Engineer: The target is the outer membrane protein assembly factor BamE from an unclassified Luteibacter, possibly just one domain of it, and the binder is a nanobody.

Target: MSKLDTVSGTEVTQEKLKSFQKGKTTRQEVIAALGHPPQKSEVLGNEVWTYPFTRITAMPTSPNVSESTVFEFDKKGVLLKAYKTGGTPGKSGNPMLDAAGM

Starting nanobody: QVQLVESGGGLVQTGGSLRLSCAASGRTDDIISMGWFRQAPGKEREFVSSIEIAIGRIFYANSVKGRFTISRDNAKNTVYLQMNSLKAEDTAVYYCAALALVLDYSGPFVTRLYWGQGTQVTVSS

The two are predicted to dock like this:
Amino acid sequence: MSKLDTVSGTEVTQEKLKSFQKGKTTRQEVIAALGHPPQKSEVLGNEVWTYPFTRITAMPTSPNVSESTVFEFDKKGVLLKAYKTGGTPGKSGNPMLDAAGM
Amino acid sequence: QVQLVESGGGLVQTGGSLRLSCAASGRTDDIISMGWFRQAPGKEREFVSSIEIAIGRIFYANSVKGRFTISRDNAKNTVYLQMNSLKAEDTAVYYCAALALVLDYSGPFVTRLYWGQGTQVTVSS
């Protein structure tokens, strides 16, 4: 890792992402782990939080990273979904393509 | 479980248009992305377009940008692909795909990719 990389946003590791549990994790537990989300929205009455992350690598041979971690909560503030979109290192940044092995 | 049913394929002349539809059923609340892939005879399946359900971000393959438009109707769990200015190289079986969370009560969130059976698009002369 280069100290010259430019980093912004919230990096959520796969290990951290796996620690969140559907039906159990609350909004406050996500805030405790990651801080307040910079982006909030609503889909069909359920609250959606988005944590963008960008790494601009100093070495031109190393790929940049641009990803987001998305959390969806039910109306009681309990986690329904947690997933990455974009940003897998060395991949297209498209989660559909990544899942298809492309 | 998620089931996907494509419709709207057919035979069309070069320069023409078609609109594909994909209706999702089953555990549709678990879907996080829907999209389209295609496979021509003798070729590997390739990505065409996708849309992320919650945040609305859209992706297109370079070969279809400006000609194809993906859209969705959240109330019906249906995604559409409007295909304009069709070319012979667009001839393929078009597959709807859905990326969905697998509900495992005690485990971490896991995704799985679901596929429809496909609809034939043929672009002639």

How does it sit?

Analyst: Numbering each chain sequentially, the nanobody's Ile32, Leu101 and Phe109 lie against the target strand around Lys81, Ala82 and Tyr83, and its Glu52 hydrogen-bonds to the target's Thr85. Its Phe37, Phe47, Ser50, Leu99 and Leu113 gather around the target helix from Pro95 to Ala100. All structures and outcomes here are computed, not measured, and may be mistaken.

Engineer: The first trial is D29S/S33A/A54L. In CDR1, Asp29 makes a backbone hydrogen bond to the target's Lys81 and Ser33 grazes Met96. In CDR2, Ala54 just reaches Val43, Val48, Glu72 and Tyr83. Is this tolerated without loss of affinity?

Analyst: Yes, predicted affinity even improves, and this becomes the baseline. Ser29 keeps the bond, Ala33 rests on Met96, Leu54 packs against all that Ala54 skimmed, and neighbouring Ile55 gains the target's Val70. Filling that largely hydrophobic patch probably helps, though no substitution is tested alone.

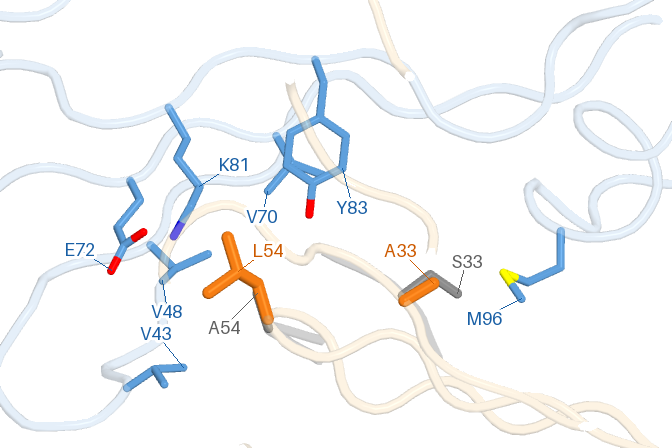
A54L and S33A beside Val43, Val48, Tyr83 and Met96, with old side chains gray, new ones orange and target residues blue. The close-ups each come from a single predicted structure, whose polar contacts are dashed; a bond that most other predictions lack is treated as absent in the text.

Engineer: With A33G/F109N, Ala33 gives up its methyl group on Met96, and CDR3's Phe109 its ring on Ala82. Would the nanobody bind better or worse?

Analyst: Worse, by prediction. Gly33 hardly reaches Met96, Asn109 hydrogen-bonds to Ala82's backbone, and framework Phe37 and Phe47 lose the target's Met102 and Leu97. One polar bond seems poor compensation for lost packing.

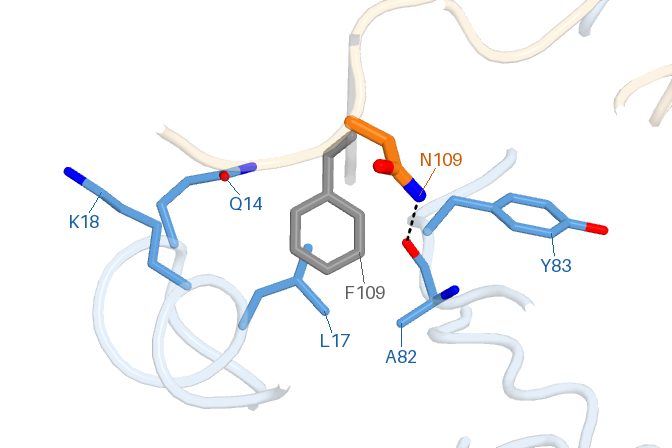
F109N near the target's Lys18, Ala82 and Tyr83.

Engineer: Take I32P/F59L/F109V. Ile32 lies on Lys81 and Tyr83, CDR2's Phe59 on Gly93, Asn94 and Pro95, and Phe109 on Ala82. Would this variant be preferred over the baseline?

Analyst: No, the baseline is expected to bind far better. The variant has no reliable placement, leaving no contacts to interpret. Removing two rings while constraining CDR1 with proline may weaken several supports at once.

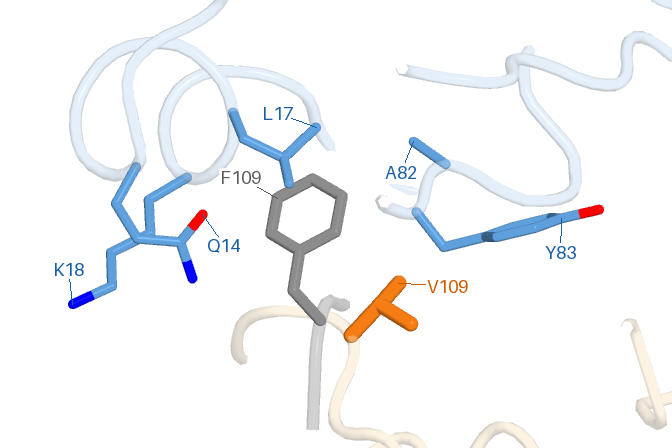
F109V with the target's Lys18, Ala82 and Tyr83.

Engineer: Is D30I/S50N/F59S deleterious to binding? CDR1's Asp30 brushes Lys22 and Lys81, CDR2's Ser50 sits on Met96, and Phe59 covers Gly93 to Pro95.

Analyst: Yes, strongly so in the prediction. Ile30 packs on Lys81, and Asn50 and Ser59 both hydrogen-bond to Asn94, but the ring's packing and Ser29's backbone bond disappear. The new bonds probably cannot replace them.

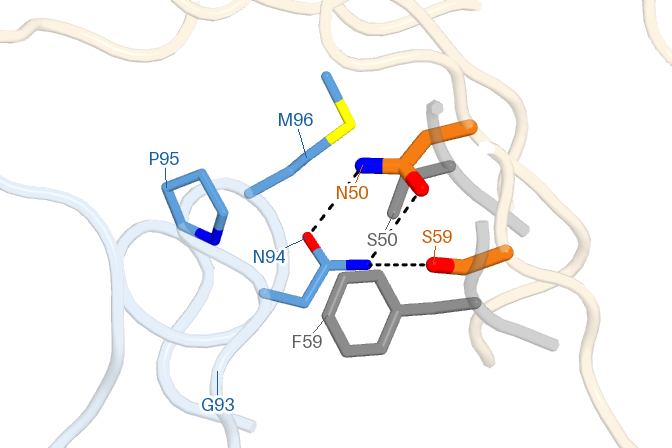
F59S and S50N beside the target's Gly93, Asn94, Pro95 and Met96.

Engineer: S29D/L113I restores aspartate where Ser29 bonds to Lys81, and changes CDR3's Leu113, which touches Met96, Ala99 and Ala100. Is it tolerated?

Analyst: Yes, with predicted affinity about unchanged, so the baseline stays. The contacts persist, and the nanobody's Trp115 picks up Ala100. A backbone bond need not depend on the side chain, and isoleucine offers much the same surface as leucine.

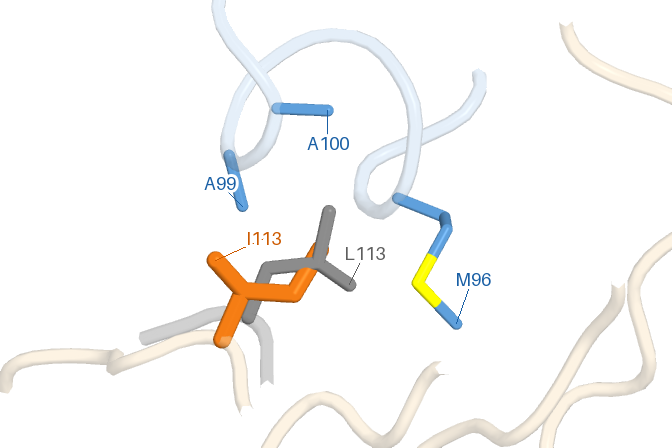
L113I against the target's Met96, Ala99 and Ala100.

Engineer: In M34T/P108G, CDR1's Met34 only skims Met96, and CDR3's Pro108 only skims the target's Leu17 and Phe20. Better or worse?

Analyst: Far better in the model, and both substitutions carry forward. Thr34 still skims Met96 and Gly108 has no lasting contact, so these contacts do not explain the gain. Perhaps glycine lets CDR3 settle differently.

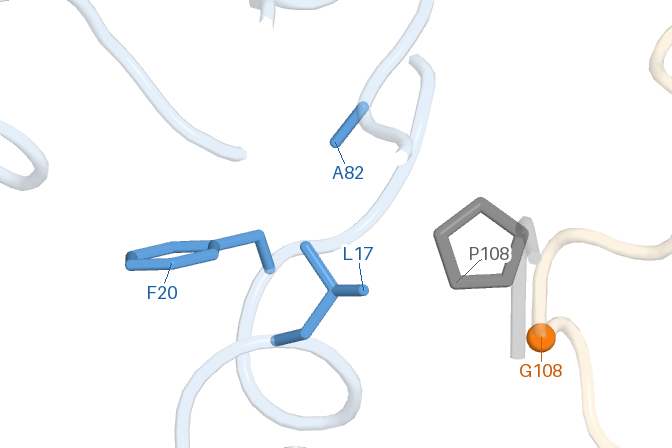
P108G near the target's Leu17, Phe20 and Ala82.

Engineer: Would S29R/L54K/L103E be preferred? Ser29 bonds to Lys81, Leu54 fills the patch around Val43, Val48 and Val70, and CDR3's Leu103 leans on Lys22.

Analyst: No, predicted binding strongly favors the baseline, and no dependable pose emerges. Lysine among valines would be costly to strip of water, and arginine could repel Lys81, but neither explanation is isolated.

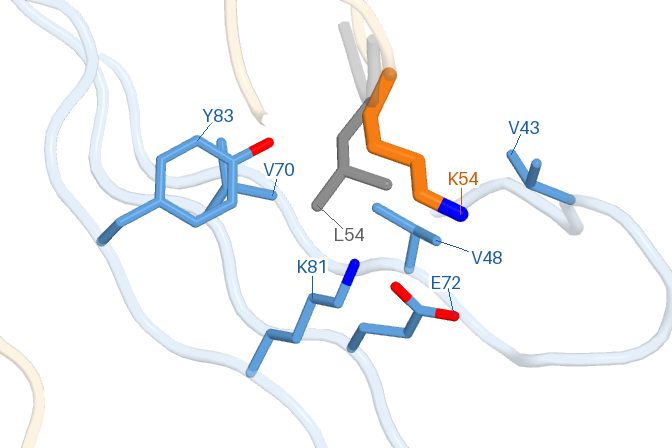
L54K with the target's Val43, Val48, Val70, Glu72 and Tyr83.

Engineer: Is T34Y/F59Y deleterious? Thr34 is at the fringe of Met96, and Phe59 rests on Gly93 and Asn94.

Analyst: No, it is predicted to be neutral, and the baseline stands. Tyr34 remains marginal. Tyr59 packs on Asn94 and Pro95 and bonds to Gly93's backbone, while the nanobody's Arg57 loses its bonds to Gly93 and Thr85, and Asn74 leaves the target's Leu44. With the ring preserved, gains and losses may cancel.

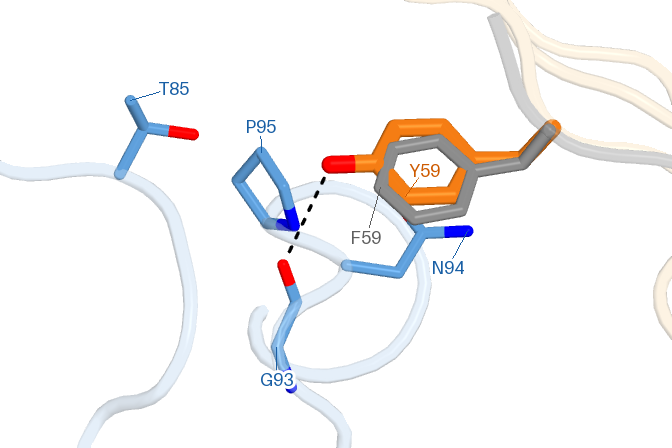
F59Y beside the target's Thr85, Gly93, Asn94 and Pro95.

Engineer: E52D/I55N alters CDR2, where Glu52 bonds to Thr85 and touches Pro95, and Ile55 covers Val70. Does affinity survive?

Analyst: No, much of the predicted affinity is lost. Asp52 keeps Pro95 but not the bond, and Asn55 finds no stable partner. Leu54 also loses Val48 and Val70, and Arg57 loses Thr85. Aspartate is probably too short, and asparagine too polar for a valine surface.

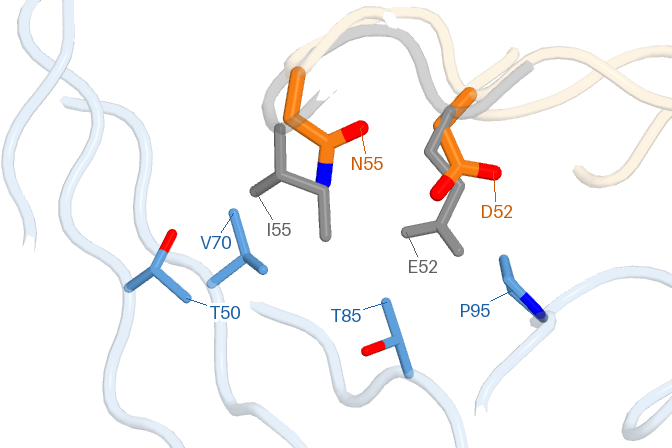
E52D and I55N near the target's Val70, Thr85 and Pro95.

Engineer: For A33I/L101M/L103Y, Ala33 now barely meets Met96, CDR3's Leu101 lies on Lys81 and Tyr83, and Leu103 on Lys22. Would it bind better or worse?

Analyst: Worse, according to the prediction. Ile33 packs on Met96, Met101 keeps the same partners and Tyr103 adds Gln21. However, Leu54 loses Tyr83, and Glu52 shifts its packing from Pro95 to Thr85. The added bulk may nudge CDR2 out of place.

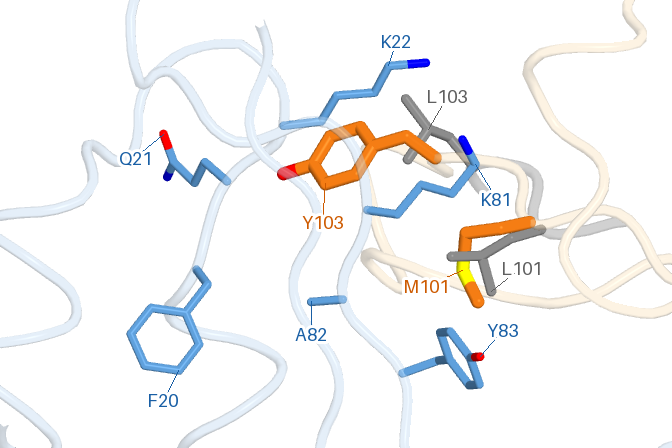
L101M and L103Y beside the target's Gln21, Lys22, Lys81 and Tyr83.

Engineer: Would I53V/G108N be preferred? CDR2's Ile53 grazes Val43, and Gly108 has no consistent contact.

Analyst: Yes, it is expected to bind better and becomes the baseline. Val53 still only grazes Val43, while Asn108 packs on the target's Lys18. That contact is a plausible cause, although the two substitutions are not separated.

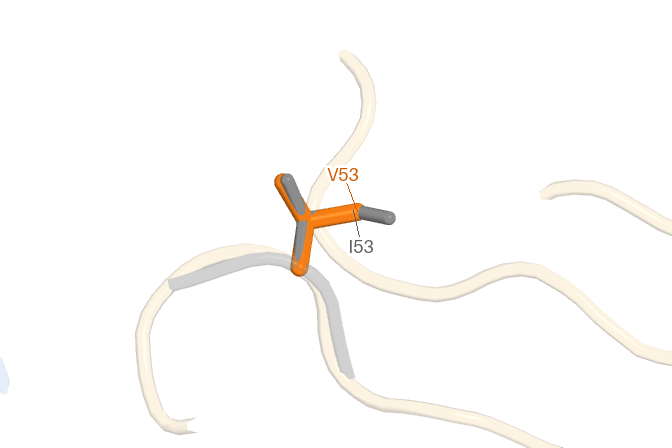
I53V, with no target residue close enough to be drawn.

Engineer: Is D30N/S50F deleterious? Asp30 brushes Lys81, and Ser50 sits against Met96.

Analyst: Yes, the predicted loss is large. Asn30 drifts out of contact. Phe50 touches Met96, but the pose shifts, separating Phe37 from Met102, Phe47 from Leu97 and Glu52 from Pro95. The ring probably needs more room than this site has.

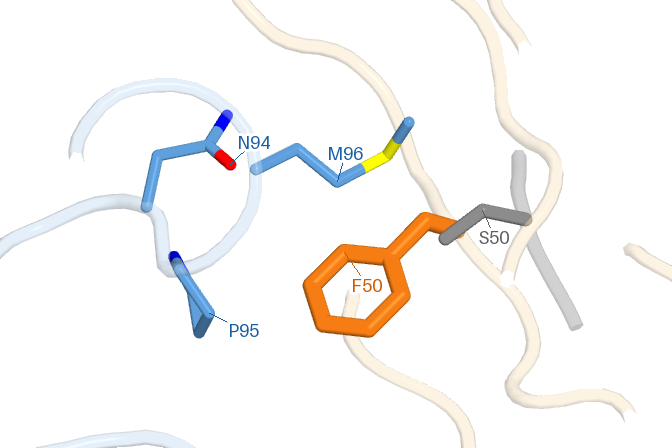
S50F beside the target's Asn94, Pro95 and Met96.

Engineer: D30S/L101I changes Asp30, at the edge of Lys81, and Leu101, on Lys81 and Tyr83. Is it tolerated?

Analyst: No, computed affinity falls sharply. Both new residues keep the old contacts, yet Leu54 loses Val70 and Tyr83, and Ile55 loses Val70. Isoleucine's branching near the backbone may alter the fit, or Asp30's charge may matter near the target's lysines.

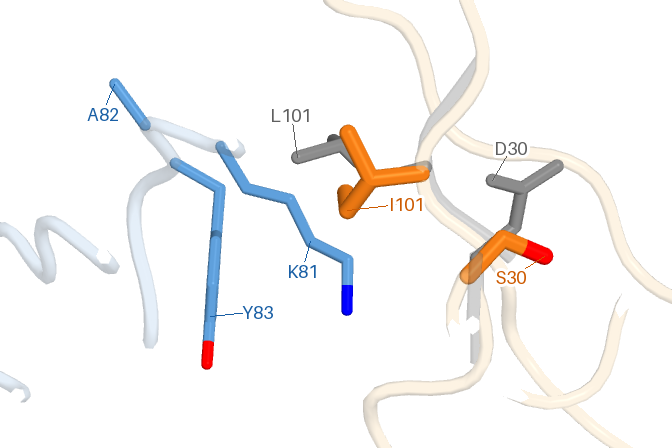
L101I and D30S near the target's Lys81, Ala82 and Tyr83.

Engineer: What about I32R/L54Y, with Ile32 on Lys81 and Tyr83, and Leu54 in the valine patch? Better or worse?

Analyst: Much worse, the model suggests. Arg32 forms a salt bridge with Glu72 and a hydrogen bond to Tyr83, but sits near positively charged Lys81. Tyr54 makes a backbone bond to the target's Ser41 while losing Val70 and Tyr83, and the Ser29 and Glu52 bonds break. Repulsion and bulk likely outweigh the new polar contacts.

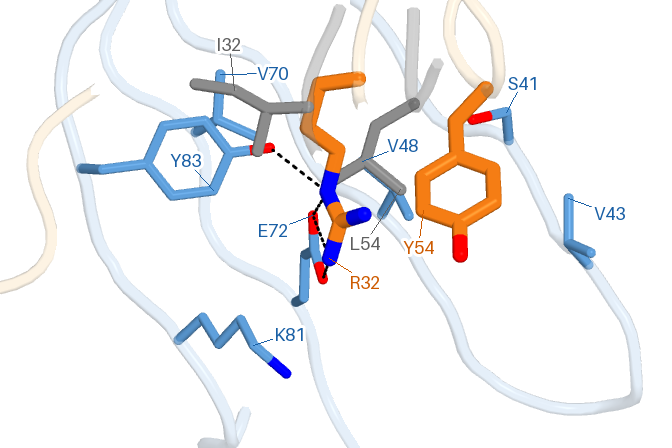
L54Y and I32R among the target's Ser41, Val43, Glu72, Lys81 and Tyr83.

Engineer: Would D30Y/G35Y/L113P be preferred? Asp30 skims Lys81, CDR1's Gly35 skims Met96, and Leu113 lies on Ala99 and Ala100.

Analyst: No, the baseline is predicted to bind far better, and the variant's position is uncertain. Tyrosine may not fit where glycine sat, and proline could distort CDR3.

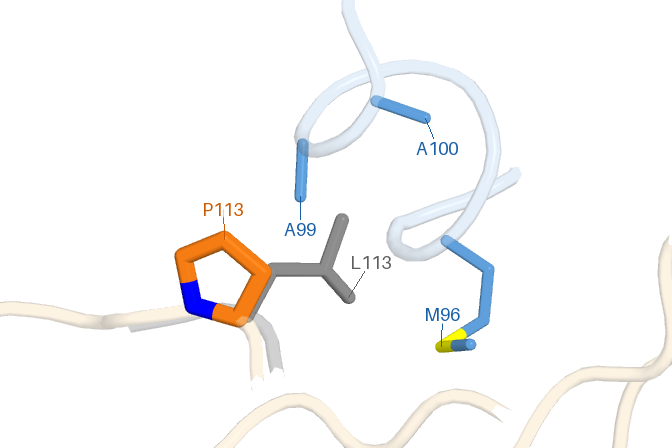
L113P, laid onto the baseline's pose, beside the target's Met96, Ala99 and Ala100.

Engineer: Is F59I/F109L deleterious? Phe59 spans Gly93 to Pro95, and Phe109 now reaches Lys22 and Leu79 to Ala82.

Analyst: Yes, severely, as modelled. Ile59 keeps only Asn94, and Leu109 scarcely reaches Ala82. Asn108 trades packing on Lys18 for a hydrogen bond, Arg57 loses Thr85 and Leu103 loses Lys22. Hydrophobicity alone seems insufficient without the breadth of a ring.

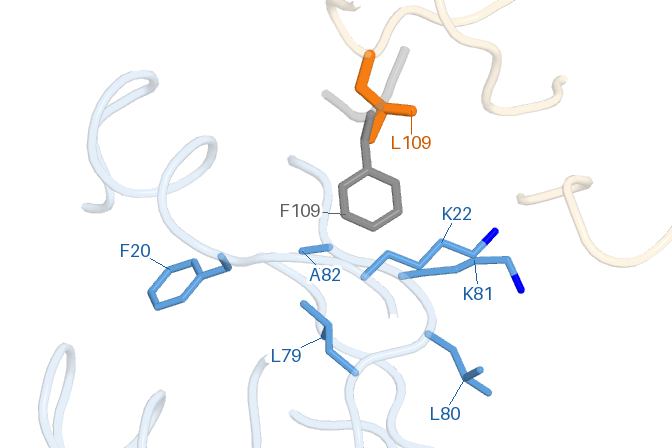
F109L near the target's Lys22, Leu79, Leu80, Lys81 and Ala82.

Engineer: In A97Y/L101W/F109Q, CDR3's Ala97 grazes Met96, Leu101 lies on Lys81 and Tyr83, and Phe109 on Lys22 and Leu79 to Ala82. Is this tolerated?

Analyst: No, predicted affinity drops steeply. Tyr97 meets the target's Leu97, Trp101 keeps only Tyr83, and Gln109 just brushes Phe20 and Lys22. The pose moves, taking Phe37 off Ala100 and Met102, and Ser50 off Met96. Crowding and the missing phenylalanine could both contribute.

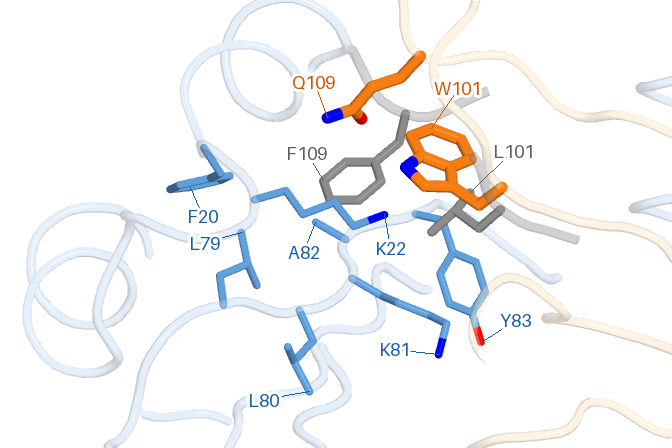
F109Q and L101W near the target's Phe20, Lys22, Lys81 and Tyr83.

Engineer: Which design is best overall?

Analyst: The one carrying D29S/S33A/M34T/I53V/A54L/P108N. It is predicted to bind far better than the start, with a confidently modelled interface.

Final nanobody: QVQLVESGGGLVQTGGSLRLSCAASGRTSDIIATGWFRQAPGKEREFVSSIEVLIGRIFYANSVKGRFTISRDNAKNTVYLQMNSLKAEDTAVYYCAALALVLDYSGNFVTRLYWGQGTQVTVSS

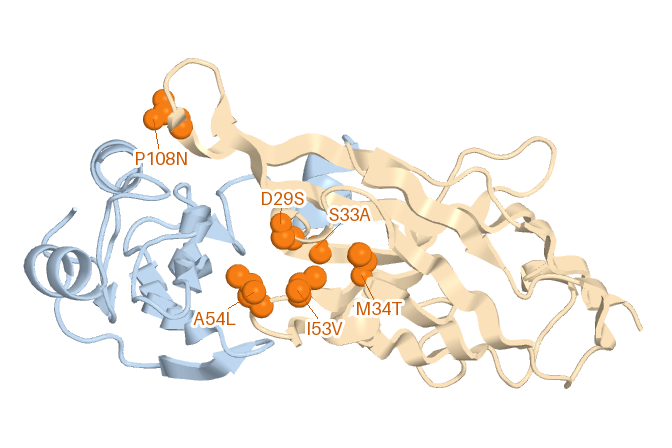
The whole final complex, with the target pale blue, the nanobody pale orange and side chains that differ from the start as orange spheres.

Engineer: So what does this target want from a binder?

Analyst: Bearing in mind that substitutions come in groups, the predictions favor aliphatic side chains on the target's strands: the nanobody's Leu54 and Ile55 on the valine patch, and Ile32 and Leu101 on Lys81 and Tyr83. They favor rings at either side, with Phe109 by Leu79 to Ala82 and phenylalanine or tyrosine at 59 over Gly93 to Pro95.

Around the target's Met96 helix, they favor keeping the nanobody's Ala33, Gly35, Ser50 and Ala97 small, with Phe37, Phe47, Leu99 and leucine or isoleucine at 113 supplying the packing. Glu52 appears to need its full reach to Thr85, and the best design has Asn108 on Lys18. Asp30 is worth keeping, since every variant replacing it fares far worse in prediction, whereas position 34 looks permissive.

The predictions disfavor bulk against Met96, positive charge beside Lys81 or among the valines, proline at 32 or 113, and trading well-fitted packing for extra hydrogen bonds.